Side-chain requirements of a nanobody designed against the bacterial UPF0145 protein AYO38_00315

The target, UPF0145 protein AYO38_00315, had the sequence: MTVTTTGGIEGRTVSGYLGIVAGETILGVNVFKDITAGFRNIVGGRSGKYEEELRKGRDTAILELQQRAEELGAHAVVGVKIDYETVGGQMLMVTACGTAVTLS

The starting binder, a nanobody, had the sequence: QVQLVESGGGLVQAGGSLRLSCAASGSIKIILAMGWYRQAPGKERELVAAISFDGSTDYADSVKGRFTISRDNAKNTVYLQMNSLKPEDTAVYYCNFIPIPEDDPWGEPSDYWGKGTPVTVSS

This is the structural model for those sequences.
Amino acid sequence: MTVTTTGGIEGRTVSGYLGIVAGETILGVNVFKDITAGFRNIVGGRSGKYEEELRKGRDTAILELQQRAEELGAHAVVGVKIDYETVGGQMLMVTACGTAVTLS
Amino acid sequence: QVQLVESGGGLVQAGGSLRLSCAASGSIKIILAMGWYRQAPGKERELVAAISFDGSTDYADSVKGRFTISRDNAKNTVYLQMNSLKPEDTAVYYCNFIPIPEDDPWGEPSDYWGKGTPVTVSS
């Protein structure tokens, strides 16, 4: 299934709009403890641990969004956006939102 | 545009204390991690302490029990309380902030470094 930030897919025609689909994940205490402990292994800079955990969070949110689109019988999800929000002041929610479509 | 403003460094006698602070100015929504590094002349920059958004901390073994890192998420400010200072703590201390990628949510977070604040511990 194609998941894209664009409003459409070149060479394909949108034949139906199945609705909005979303996925999310929460980065909390356990993840941040692992990230913080990873700094001790830095030589000449940080280890990139935050980049890795943010990427995993985005991937999880997109996987959940894709699963919701599959349940609707979608061929693709277009107009996908990622967002970050705080929850309870100490947790980070990563969300993915898009429009599930059929293609002809 | 993020700018880091450091304060609190200086000259102190061994056994003394200093409190470093570093504030981010500019429009930042979420800072994932903040930390302090130090570099003595002729040595590599090393981690002193780090604190994540949720308050999780880590410390270099050489400062554990003497230094305390904390953050104020509302002010985007990190602090380093340095107690029982030793001459080997003499270095330039740099703050480091890692925000979310506000302009490209798909991108990797960038980090920002302060210009450094010198700390000298005399024997």

The site spanned target helices bearing F32, R46, Y50 and L54, a loop around R40, and strands bearing I82, Y84 and L92. All three of the binder's complementarity-determining regions (CDRs) and part of its framework met this surface. Residues are numbered sequentially along each chain, without an antibody numbering scheme. All structures and outcomes were computed predictions, and none was confirmed by experiment. Each candidate added one or more swaps to the best design so far and was compared with it.

A33M+E108K was expected to make little difference. In CDR1, methionine reached target I35 and T36 as well as F39, which alanine already touched. In CDR3, lysine stayed against target E51 but lost the glutamate's salt bridge to target R55. Neither swap was kept.

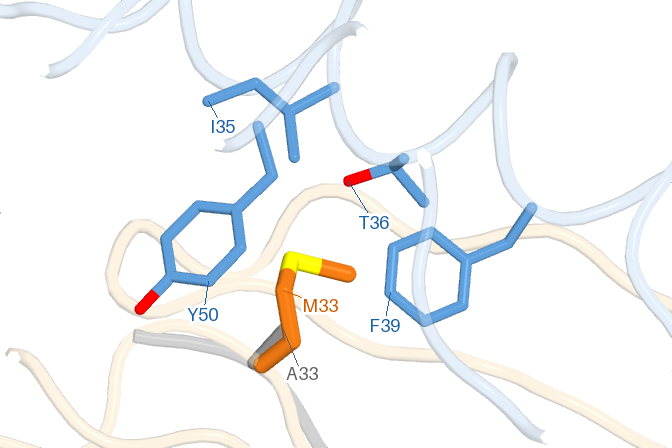
A33M is shown beside target I35, T36 and F39, with the old side chain gray, the new one orange and target residues blue. Here and below, any dashes link polar atoms that lie close in one sampled model; some don't hold up in repeat predictions, and the text doesn't count them.

D54V+D58A+P101Y also left the prediction about level and was set aside. Valine extended CDR2 packing from target F32 to V29 and Q90, whereas alanine gave up a salt bridge to target R40 and tyrosine lost the proline's contact with target Y84. Gains and losses may have cancelled.

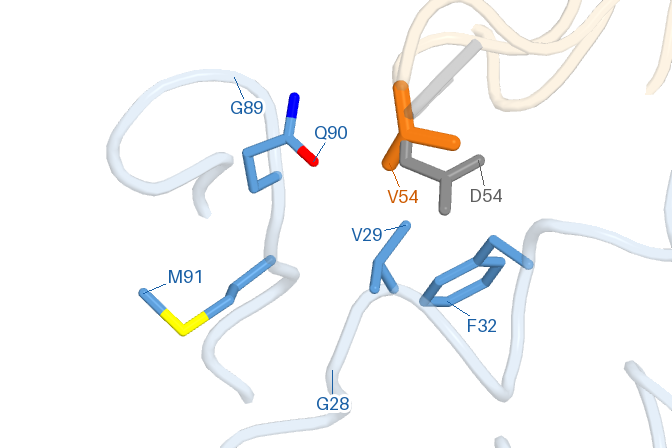
D54V is shown with target V29, F32 and Q90.

L32R was expected to hurt badly. The CDR1 leucine had rested against target Y50 and L54, and with arginine the binder could not be placed reliably. A long, charged side chain probably suited this hydrophobic patch poorly.

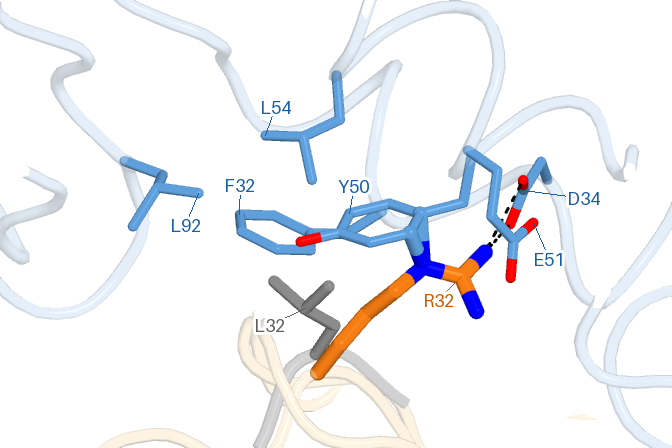
L32R is shown with target F32, Y50, E51 and L54.

The conservative swap D54E was expected to hurt. Glutamate kept the contact with target F32 and added Q90, but hydrogen bonds to target T36, R40 and Y84 disappeared elsewhere, suggesting that the extra length disturbed the wider fit.

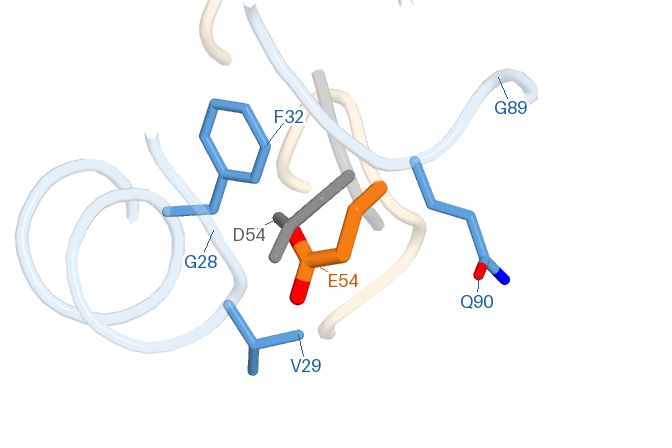
D54E is shown with target V29, F32 and Q90.

P105A, in CDR3, was expected to help and was carried forward. Proline had touched target I82 and made a backbone hydrogen bond to target Y84, while alanine had no lasting partner. Local contacts therefore did not explain the gain. A freer backbone may have let the binder resettle, since its A33 and I98 now reached target I35 and its P101 reached target L54.

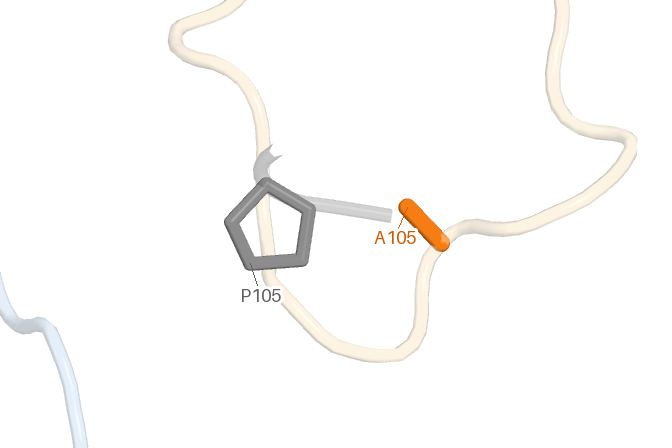
P105A is shown with the old binder laid onto the new pose.

A33E+S52M+F53W was expected to help further, and it became the best design so far. The binder shifted on the target. Where alanine had touched target I35 and F39, glutamate formed a salt bridge with target R46 and a hydrogen bond with Y50, both natural partners for a carboxylate. In CDR2, methionine added target V29 and K33 to the serine's F32 contact. Tryptophan retained target F32, T86 and L92 and gained V29, while leaving G89, Q90 and M91. This candidate alone could not divide the credit among the swaps.

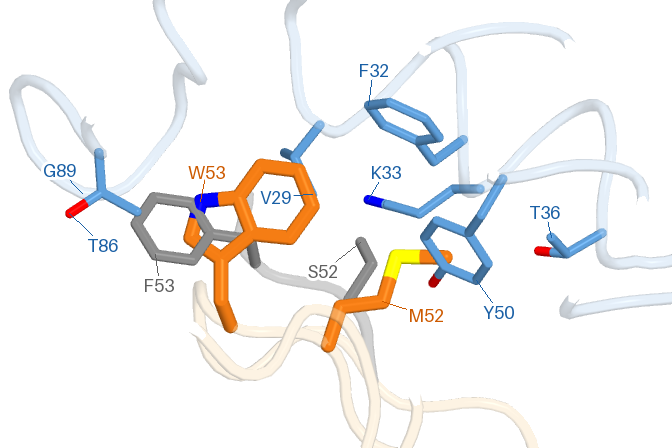
F53W and S52M are shown with target V29, F32, K33 and T86.

L32N+D54R+P101L was expected to hurt severely. The replaced leucine had contacted target Y50, the aspartate target V29 and Q90, and the proline target L54. No dependable arrangement of the complex emerged. A polar residue at binder position 32 was again a plausible cause, though not an isolated one.

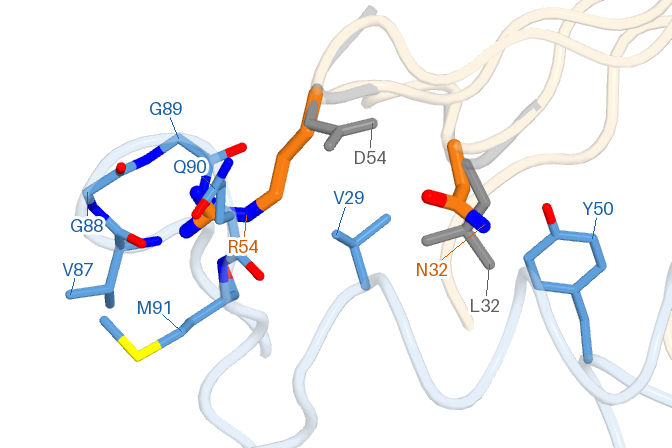
D54R and L32N are shown near target V29, Y50 and Q90, with the variant laid onto the earlier design's pose.

Together, D54F+D58E+D111E were expected to hurt. Phenylalanine kept target V29 and exchanged Q90 for F32 and K33, and binder E111 turned a glancing contact with target S47 into a hydrogen bond. However, binder E58 kept only the salt bridge to target R46, whereas aspartate had also bridged to R40. That loss may have contributed, as may that of a backbone hydrogen bond between framework L47 and target R40.

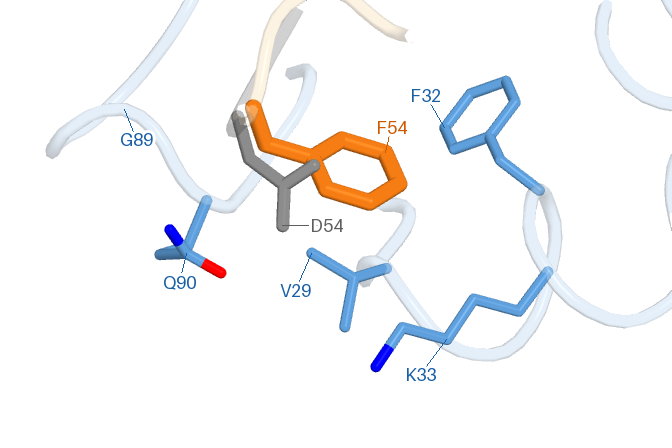
D54F is shown with target V29, F32, K33 and Q90.

E33V+I98T+E108T was expected to hurt greatly. Valine touched target T36 but could not replace the glutamate's polar bonds to target R46 and Y50. Binder T98 kept target Y50 while losing R46 and S47, and binder T108 spread from target E51 to Y50 and L54 as the complex rearranged. The loss of partners for target R46 offered a likely explanation.

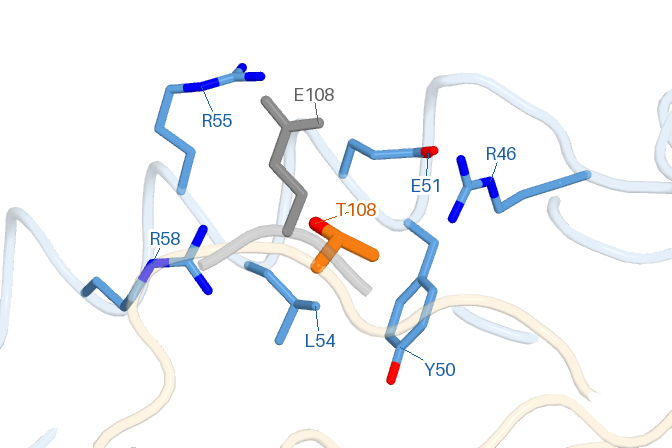
E108T is shown with target Y50, E51, L54 and R58.

M34Q, in CDR1, was expected to hurt. Neither side chain consistently touched the target, so direct contacts gave no explanation. This position usually faces the nanobody core, where a polar glutamine may have unsettled the neighbouring loops.

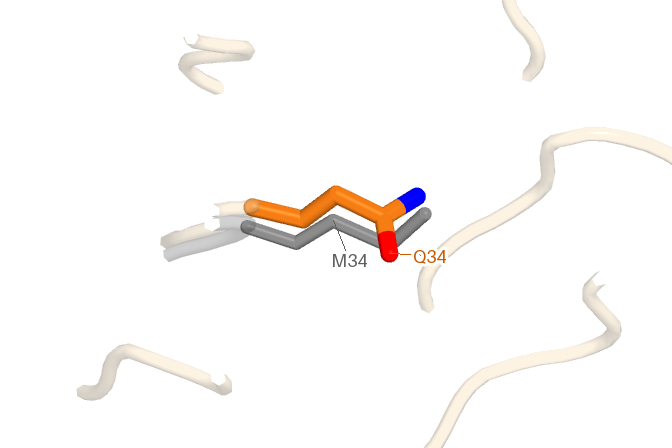
M34Q is shown with no target residue near enough to draw.

On its own, D54F was expected to hurt. The ring added target F32 to the aspartate's V29 and Q90 contacts, but binder M52 lost target V29 and K33, and binder L47 lost its backbone bond to target R40. The ring may have competed with the methionine for the same surface.

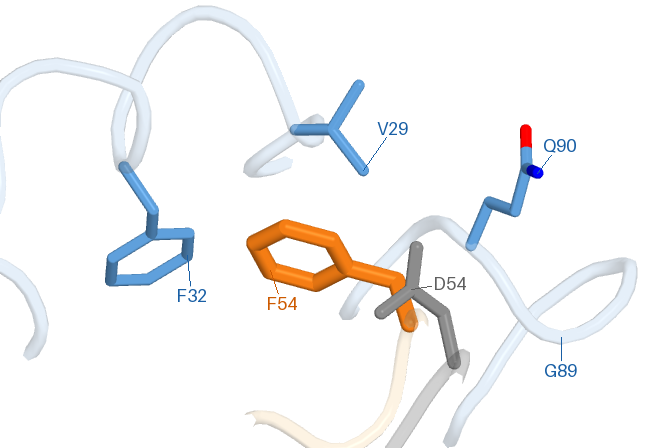
D54F is shown with target V29, F32, G89 and Q90.

L32Y+A105M+P109R was expected to hurt considerably. The original residues had touched target Y50, I82 and E51, respectively, and the candidate could not be positioned with confidence. The swaps were not separable, but charged, polar and aromatic replacements of binder L32 had now all accompanied this result.

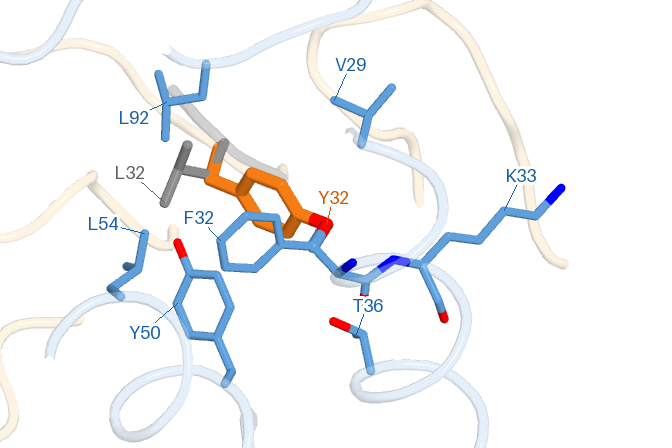
L32Y is shown with target F32, Y50 and L54.

The pair K29Q+D54F was expected to hurt. Neither lysine nor glutamine held a target contact in CDR1. Phenylalanine lay against target V29, F32 and K33, leaving Q90, and binder M52 again lost target V29, much as with D54F alone.

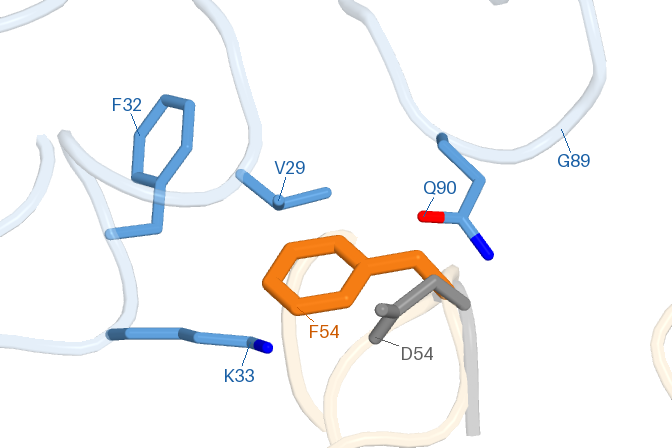
D54F is shown beside target V29, F32 and K33.

K29Q+D58E was likewise expected to hurt. Binder position 29 remained unengaged, and glutamate preserved the aspartate's salt bridges to target R46 and R40. The backbone bond from binder L47 to target R40 was lost, but otherwise the contacts explained little.

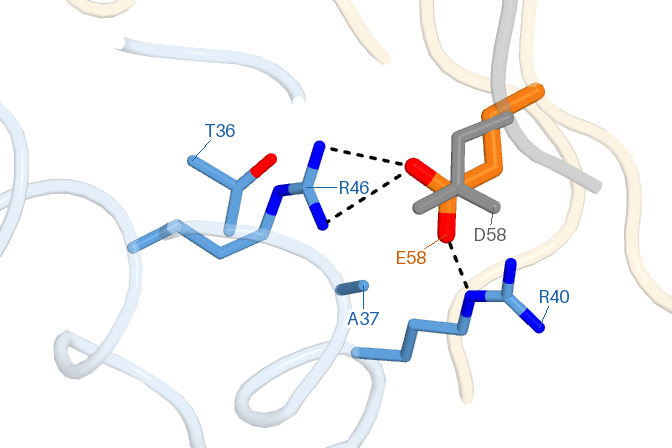
D58E is shown with target R40 and R46.

D111E alone was expected neither to help nor to hurt, and it was not retained. Aspartate had only grazed target G44 and S47, and the longer glutamate settled against that serine without evident benefit.

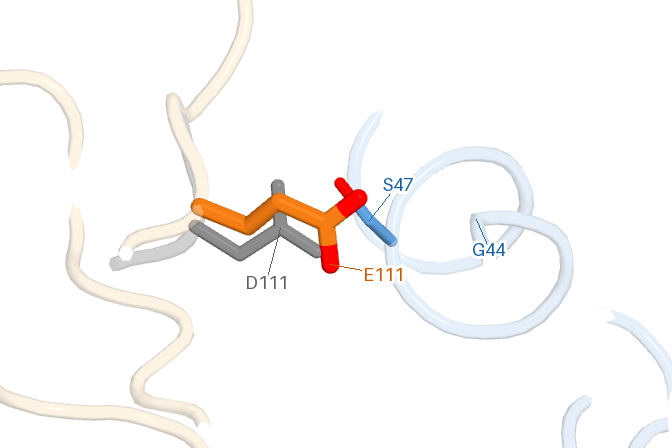
D111E is shown with target G44 and S47.

From D54F+E108D, essentially no change was expected, and the best design so far stood. Phenylalanine again added target F32. Binder D108 remained near the like charge of target E51 but gained a salt bridge to target R58, which may have offset the cost of D54F.

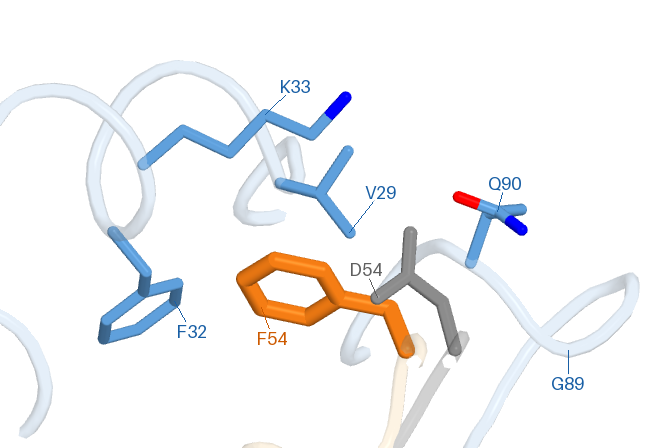
D54F is shown near target V29, F32 and Q90.

The reversal W53F was expected to hurt. The smaller ring kept target T86 but traded V29, F32 and L92 for Q90 and M91. This isolated a contribution from tryptophan, probably because its larger surface could span the target's helix and strands in this pose.

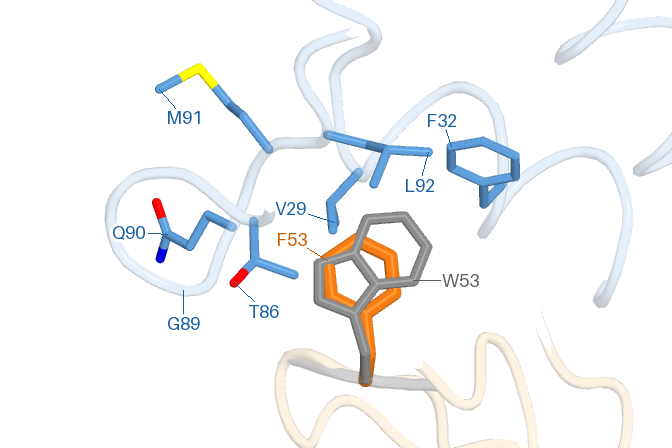
W53F is shown with target V29, F32, T86, M91 and L92.

D54F+P99L was expected to help and was kept. Phenylalanine contacted target V29 and F32 in place of V29 and Q90, while neither proline nor leucine at binder position 99 had a stable target partner. Because D54F alone had been unfavourable, the gain in this setting pointed to P99L, perhaps through a less constrained CDR3 backbone. Elsewhere, binder W53 reached target M91, and binder K29 formed a hydrogen bond to the backbone of target I82, despite approaching the like charge of target K81.

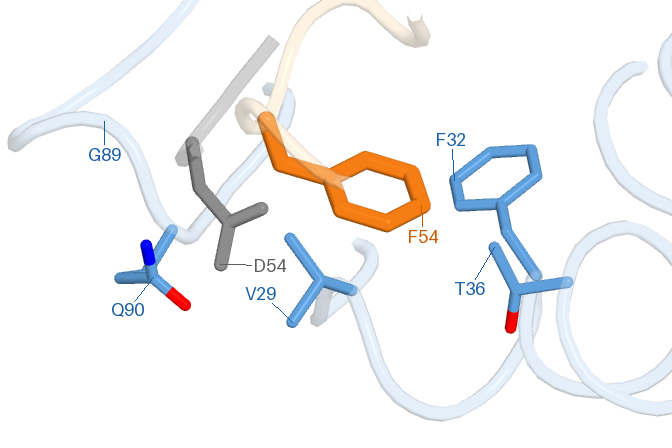
D54F is shown with target V29, F32 and T36.

That candidate was the best overall. It carried A33E+S52M+F53W+D54F+P99L+P105A, which together were expected to help greatly relative to the start, and its interface was predicted with confidence. Its sequence was: QVQLVESGGGLVQAGGSLRLSCAASGSIKIILEMGWYRQAPGKERELVAAIMWFGSTDYADSVKGRFTISRDNAKNTVYLQMNSLKPEDTAVYYCNFILIPEDDAWGEPSDYWGKGTPVTVSS

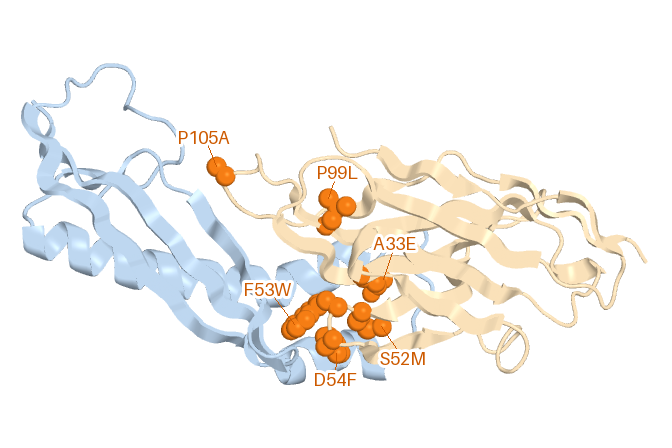
The final complex is shown with the target pale blue, the binder pale orange and the side chains that differ from the start as orange spheres.

Against this target, the predictions favored a binder with leucine at position 32 against target Y50, and with E33, D58 and I98 supplying acidic partners and packing for target R46. They favored tryptophan at binder position 53 across target V29, F32, T86 and L92, with methionine beside it, although M52 was never tested alone. In CDR3, they preferred alanine at 105 and, alongside F54, leucine at 99 over the original prolines. The changes to avoid were replacing binder L32, stripping E33 and I98 together, putting glutamine at 34 and shrinking W53, and both candidates that lengthened binder D58 also fared worse. Extra bulk at binder position 54 was not favored on its own, and phenylalanine there was part of a predicted gain only with P99L.